Scientist: The target is 8-oxo-dGTP diphosphatase from Actinomycetes.

Target sequence: MTLPVRRSRAGRYGARRGPRGGKGADVSEATREPVPAPPGTTLVVGAAIVRDGRLLAAQRAAPAALRGGWEFPGGKVDPGETPVQALLRECREELDVRVEPGPELLPRTGAAWPLSERAVMRVWLARVAEGEPRAVEHLALRWLAADELLDVAWLAADLPVVAAVRPYLSGAWVS

Starting minibinder: MSEKEFFERLRKKVKNNPELQRLLNKMMKKAEYIDDPREWEEFARALEMFVEEMLLEEEEEEEE

Predicted complex (target, then binder):
């Protein structure tokens, strides 16, 4: 489990403390129920899929303005879906896999990650339960180790989530 | 606040982290292609939130 490190482990790096006091079943359980987006705000869900200490990143194909940027797989919640139902559906549609959701990654302030003036994102850790991820809608997929997280051109809005996922890449959340 | 002032503020916050300094330099180059003020504000907010998360993680590492 020890992550032999180069410069990053000699400097400042993530620990296994888990964000915001660990996975806390009570907090995570409370976010399972449908929570409507604030008025006038679109809710997007994203999957932080972790396997063998690596995060799955996906390179957008569209729209042209975002093409080539890297993101968490996911999408908008449809009418009548819970956020977790949307997460499962998007992973099947975009990656051809079934995932098992784990705890929600929460920002230190607020209940969701800002995406834009009119959109927020909620993100869950997840593991692949069935299948092997394929780039059904993306240009490419990449499994990133903790010291590789900044090696791809993340969309700016996703960077705060990348920071929050780092503690989980030391194997604290696997299979 | 101007774009230059924004990035200078963030650089001061991460002065002890060369990896984050390099990231900020890359993000400043990307900011040159943002013409829409609304997109700029969203970009800046995301980057500031990212830096805050990274600094808090550093703080948590130093003690426990």
């Amino acid at each position: 489990m020890t992550l032999p490190v180069r410069r990053s482990r000699a400097g400042r790096y993530g620990a296994r403390r888990g964000p915001r006091g660990g996975k806390g079943a009570d907090v995570s359980e409370a976010t399972r129920e449908p929570v409507p987006a604030p008025p006038g705000t679109t809710l997007v869900v994203g999957a932080a899929i972790v396997r063998d200490g690596r995060l799955l990143a996906a390179q957008r194909a569209a729209p042209a303005a975002l093409r080539g940027g890297w993101e968490f797989p996911g999408g908008k919640v449809d009418p009548g879906e819970t956020p977790v139902q949307a997460l499962l559906r998007e992973c099947r549609e975009e990656l051809d896999v079934r995932v098992e959701p784990g705890p929600e990654l929460l920002p230190r302030t607020g209940a969701a990650w800002p995406l834009s003036e009119r959109a927020v994102m909620r993100v869950w850790l997840a593991r692949v339960a069935e299948g092997e991820p394929r780039a059904v809608e993306h240009l490419a997929l990449r499994w990133l180790a903790a010291d590789e997280l900044l090696d791809v051109a993340w969309l700016a809005a996703d960077l705060p989530v990348v920071a929050a996922v780092r503690p989980y890449l030391s194997g604290a959340w696997v299979s | 606040m101007s774009e230059k002032e924004f990035f200078e503020r963030l650089r001061k916050k991460v002065k002890n982290n060369p990896e984050l300094q390099r990231l900020l330099n890359k993000m400043m180059k990307k900011a040159e292609y943002i013409d829409d003020p609304r997109e700029w504000e969203e970009f800046a907010r995301a980057l500031e939130m990212f830096v805050e998360e990274m600094l808090l993680e550093e703080e948590e590492e130093e003690e426990e």

All structures and outcomes here are computed predictions, not experimental measurements.

The first mutant changes F to L at binder position 43. How does it fare?

Colleague: F43, in the binder's third helix, rests against target A156. The mutant comes out behind in the prediction. Leucine still reaches A156, but the pose shifts and binder M27 loses that contact, so the ring's bulk may help seat the binder.

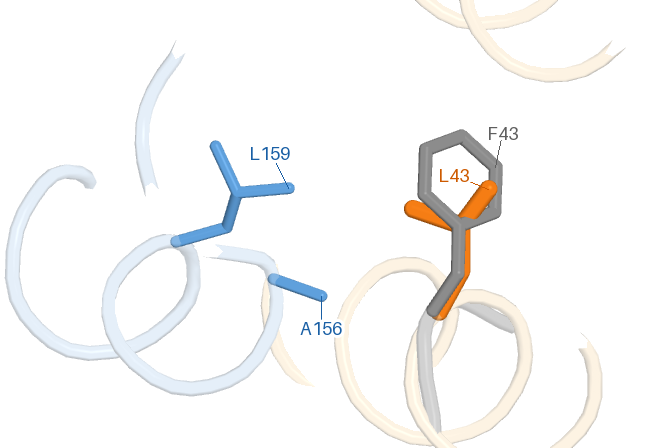
F to L at 43 near target A156 and L159, with the old side chain gray, the new orange and target residues blue. Each close-up shows one of several predicted models, with close polar atoms joined by dashes; only those that persist from model to model count as bonds in the text.

Scientist: What about M to T at 27, E to R at 53 and L to R at 56?

Colleague: M27 touches target A156 and L159, E53 meets A163 and forms a salt bridge with R108, and L56 also lies against R108. The combination is predicted to be severely damaging, with no reliable placement of the binder. The new arginines may repel R108, though no mutation is isolated.

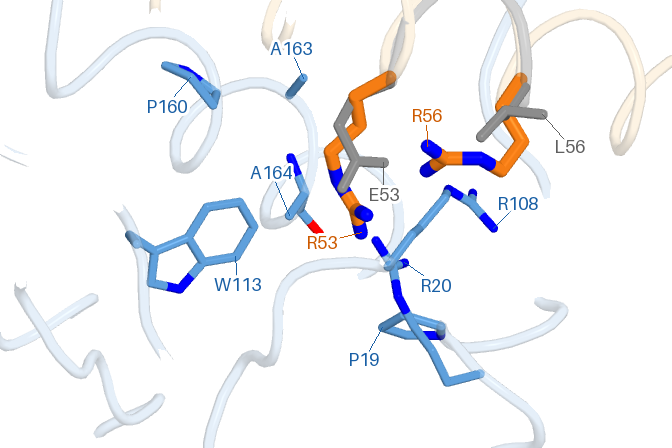
Arginines at 53 and 56, overlaid on the earlier pose near target R108 and W113.

Scientist: And K to R at 30, with E to Q at 64?

Colleague: K30, in the second helix, grazes target A153 and W154, while E64 has no lasting contact. This mutant outperforms in silico and becomes the running best. The pose shifts, and R30 hydrogen-bonds to the W154 backbone. That plausibly helps, although Q64, still off the interface, could contribute.

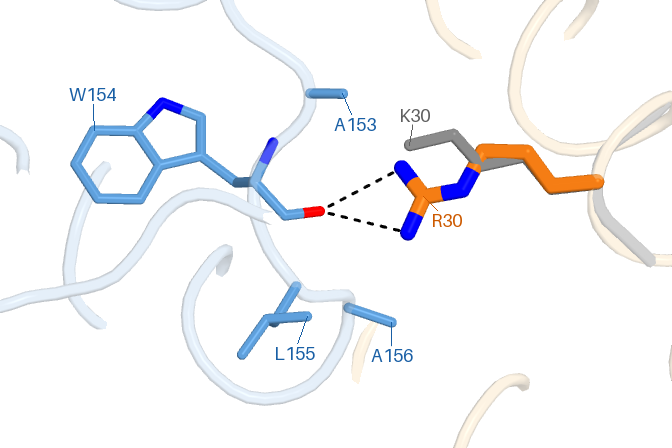
K to R at 30 beside target A153, W154 and L155.

Scientist: Suppose F to L at 43 comes with A to G at 46?

Colleague: Both residues contact target A156, and A46 also meets P160. The modelled interface deteriorates sharply, leaving no trustworthy pose. Shrinking neighboring side chains together may remove too much nonpolar support.

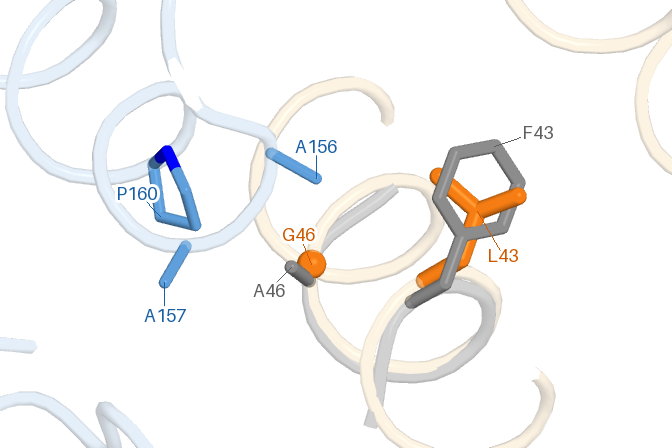
F to L at 43 and A to G at 46, overlaid on the earlier pose near target A156 and P160.

Scientist: How about M to L at 27 alone?

Colleague: M27 sits against target A156 and L159. Leucine is predicted to be advantageous, giving a new running best. The binder adopts a different pose, with L27 against target L150 and L159. A branched hydrophobic side chain seems to suit those leucines.

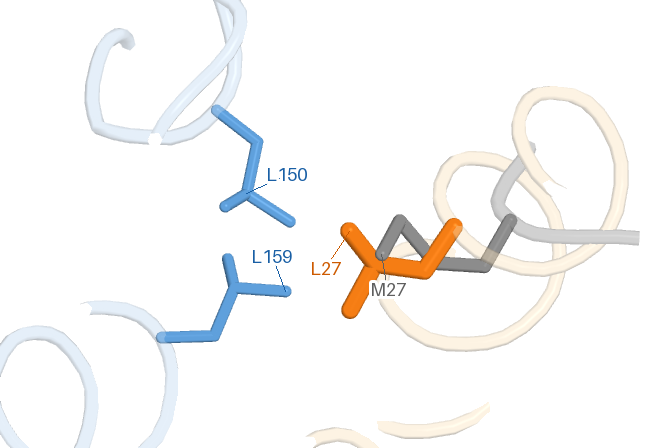
M to L at 27 beside target L150 and L159.

Scientist: What follows from L to V at 23 and A to G at 46?

Colleague: L23 touches target L150, and A46 touches A156. The pair underperforms in silico. V23 keeps L150 and reaches W173, but G46 only skims the target. The pose shifts, costing binder E19 its salt bridge to target R166, and F43 its contact with L159. Shorter side chains may fit less snugly, but the blame can't be divided.

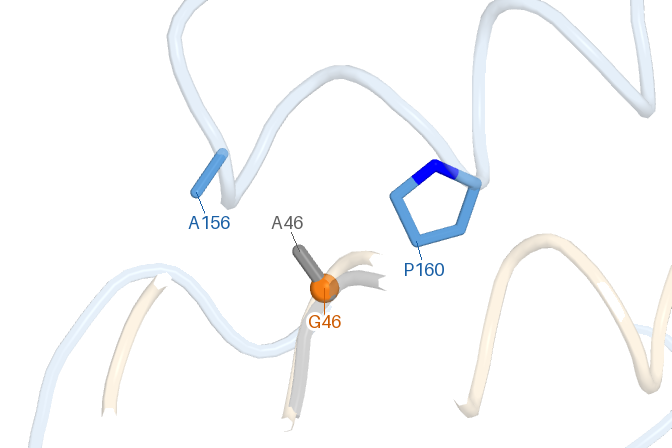
A to G at 46 near target A156 and P160.

Scientist: Take E to R at 3, A to M at 44 and E to D at 53.

Colleague: E3 and A44 make no consistent target contact, whereas E53 lies against target R108 and W113 and hydrogen-bonds to the R108 backbone. These mutations are predicted to destabilize the complex greatly, and no dependable pose emerges. Aspartate may be too short for that bond, though the other changes could disturb the binder's fold.

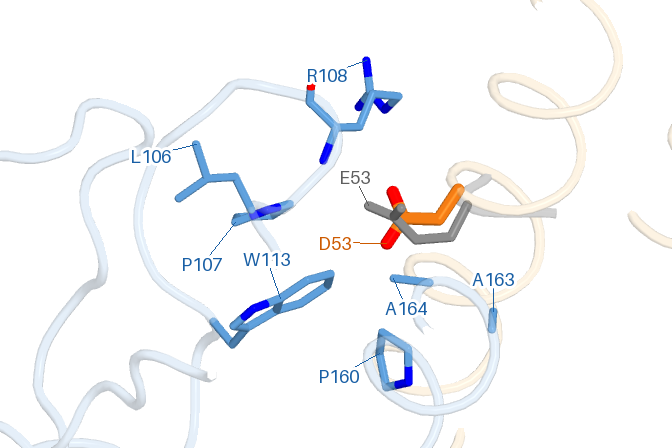
E to D at 53, overlaid on the earlier pose near target P107, R108 and W113.

Scientist: And F to V at 43?

Colleague: In the running best, F43 contacts target L159. Valine comes out far behind in the prediction. The pose shifts, and V43 meets A156 instead. As with leucine, a smaller side chain apparently can't replace the ring.

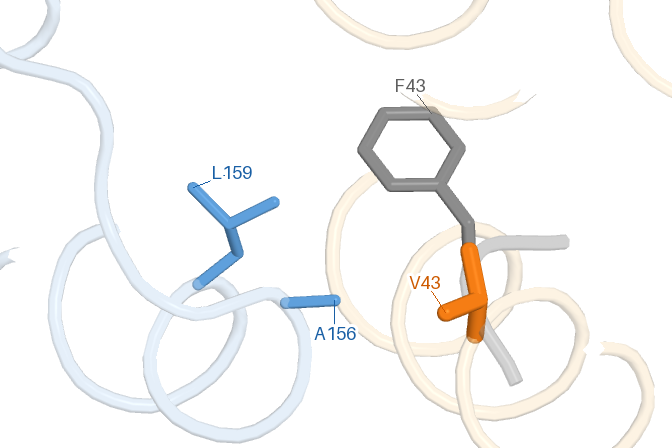
F to V at 43 near target A156 and L159.

Scientist: What does E to A at 52 do?

Colleague: E52 leans on target R108. With alanine, the modelled interface improves, and the mutation is carried forward. A52 just brushes target T109, but binder E53 gains a salt bridge to R108 and a hydrogen bond to T109, while E19 loses its bridge to R166. Trimming residue 52 may let its neighbor engage this loop better.

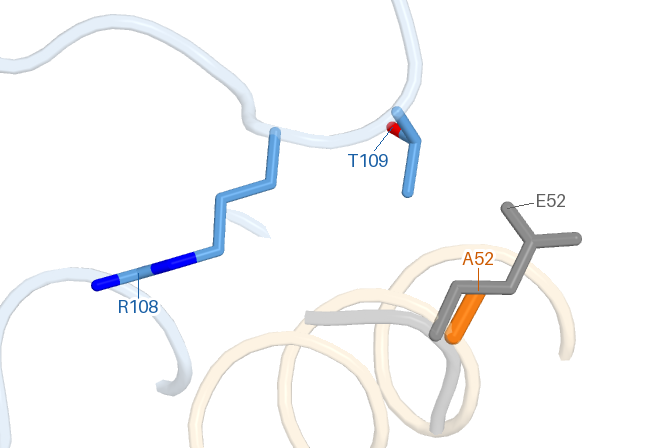
E to A at 52 beside target R108 and T109.

Scientist: Now L to M at 23, M to Q at 28 and L to I at 47?

Colleague: Only L23 has a persistent contact, with target L150. The mutant comes out ahead in the prediction and takes over as the running best. M23 keeps L150, Q28 stays off the interface, and I47 grazes L159. Binder E19 regains its bridge to target R166, K26 meets L150 and E42 meets A156, while F43 leaves L159. Subtle repacking may explain the gain, with no single mutation earning the credit.

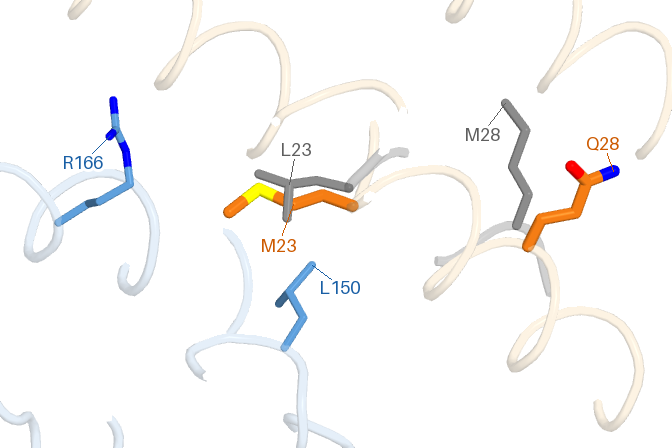
L to M at 23 and M to Q at 28, with target L150 and R166.

Scientist: What about A to Y at 46 with E to H at 53?

Colleague: A46 touches target A156 and L159. E53 lies against P107, R108, T109 and W113, hydrogen-bonding to R108 and T109. This mutant underperforms in silico. The pose shifts, and Y46 hydrogen-bonds to the target backbone at P114 and L115, but H53 loses the T109 bonds. That loss may outweigh the gain, or tyrosine's bulk may displace the helix.

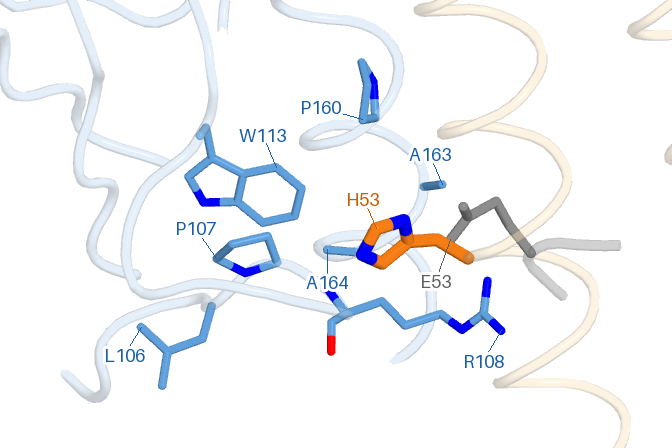
E to H at 53 near target P107, R108 and W113.

Scientist: And L to E at 56?

Colleague: L56 lies along target R108 and T109. Glutamate is predicted to be damaging. It forms a salt bridge with R108, yet binder E53 loses its hydrogen bonds to T109, and F50 loses target P160. Leucine's nonpolar contact probably supports this region better than another charge does.

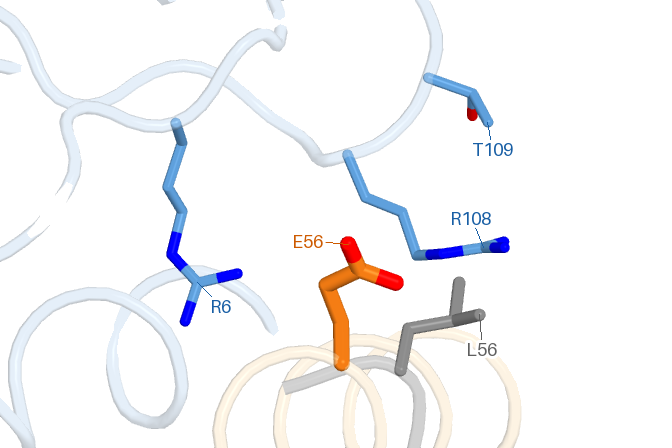
L to E at 56 near target R108 and T109.

Scientist: What happens with A to G at 46 by itself?

Colleague: A46 rests on target A156 and L159. Glycine is predicted to be tolerated, roughly tying the running best, which stays. G46 makes only glancing contact. Binder F43 regains L159, perhaps offsetting contacts lost by E42, M49 and F50. So the earlier glycine mutants may have suffered from their partner mutations or different backgrounds.

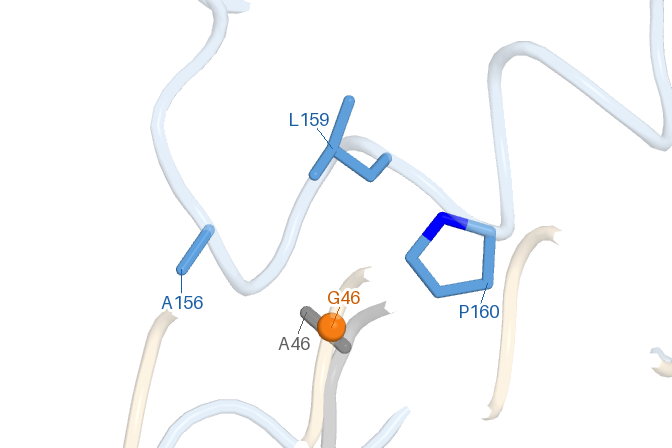
A to G at 46 near target A156, L159 and P160.

Scientist: And that mutation together with N to S at 17?

Colleague: N17 is in a binder loop with no regular target contact, and A46 again starts against A156 and L159. The pair comes out level in the prediction and isn't kept. S17 stays off the interface, and contacts change much as with glycine alone. Binder E61 adds a salt bridge to target R166, without evident benefit.

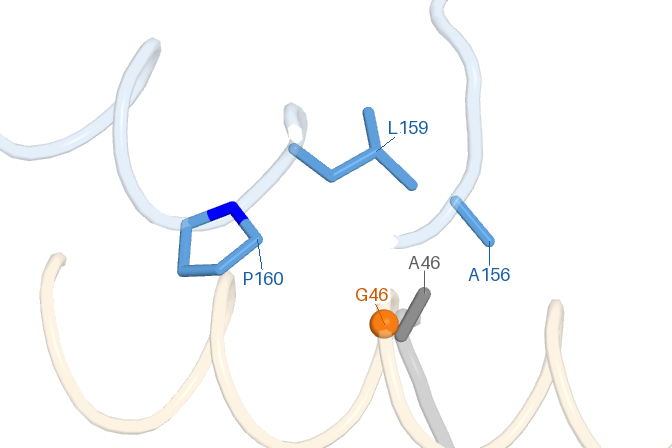
A to G at 46 in the paired mutant, near target A156, L159 and P160.

Scientist: How about R to M at 9 and E to A at 62?

Colleague: Neither residue, in the first and third helices respectively, holds a target contact. The modelled interface is essentially unchanged, so the running best stands. The replacements don't engage the target either, which probably explains it.

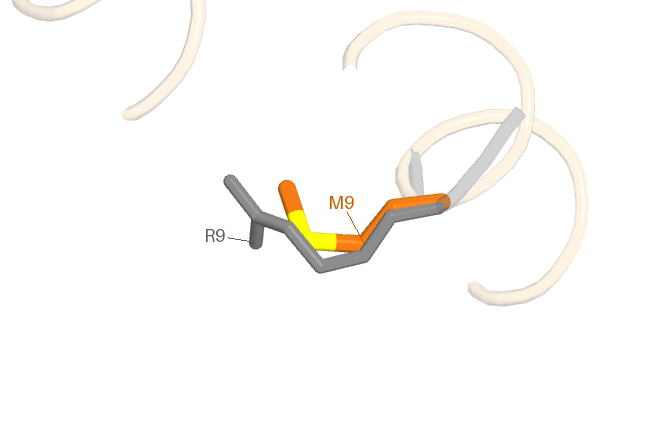
R to M at 9, with no target residue close enough to draw.

Scientist: And F to I at 50?

Colleague: F50 covers target L159, P160 and A163. The mutant performs about equally in silico and isn't adopted. I50 keeps those partners, while nearby contacts are both gained and lost. Hydrophobic coverage seems to matter here more than aromaticity.

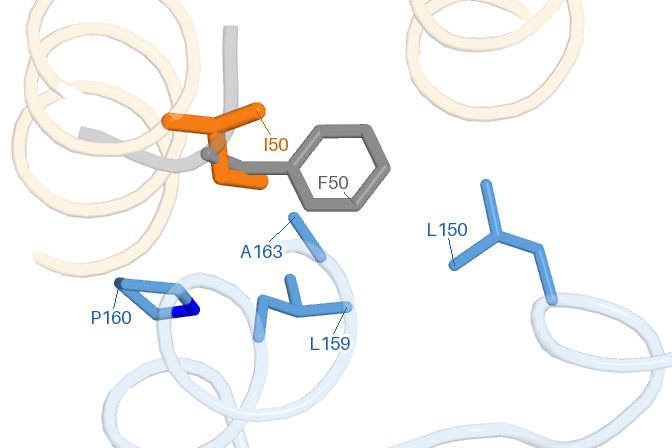
F to I at 50 beside target L159, P160 and A163.

Scientist: Which design is best overall, and what does this target want?

Colleague: The best carries R30, Q64, L27, A52, M23, Q28 and I47. It comes out far ahead of the start in the prediction, with a confidently modelled interface.

Final sequence: MSEKEFFERLRKKVKNNPELQRMLNKLQKRAEYIDDPREWEEFARAIEMFVAEMLLEEEEEEEQ

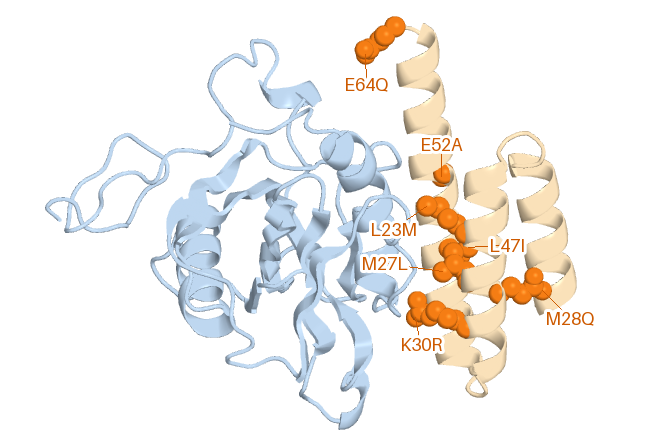
The final complex, with the target pale blue, the binder pale orange and side chains that differ from the start as orange spheres.

Colleague: The predictions favor hydrophobic side chains over target L150, A156, L159, P160 and A163: methionine at binder position 23, leucine at 27, alanine or glycine at 46, and phenylalanine or isoleucine at 50. Binder M49 and M54 extend that surface toward target W113 and R166.

Around it, they favor binder R30 bonding to the target's W154 backbone, and E53 bonding to the R108 and T109 loop, flanked by a small residue at 52 and leucine at 56. Binder E19, E57 and E60 pair with target R108 or R166, and K26 with D151, though these bridges aren't tested individually.

The predictions disfavor shrinking binder F43, even though it ends without a steady target contact, and putting a charge at 56. Every mutant replacing E53 also falls behind, albeit always alongside other mutations.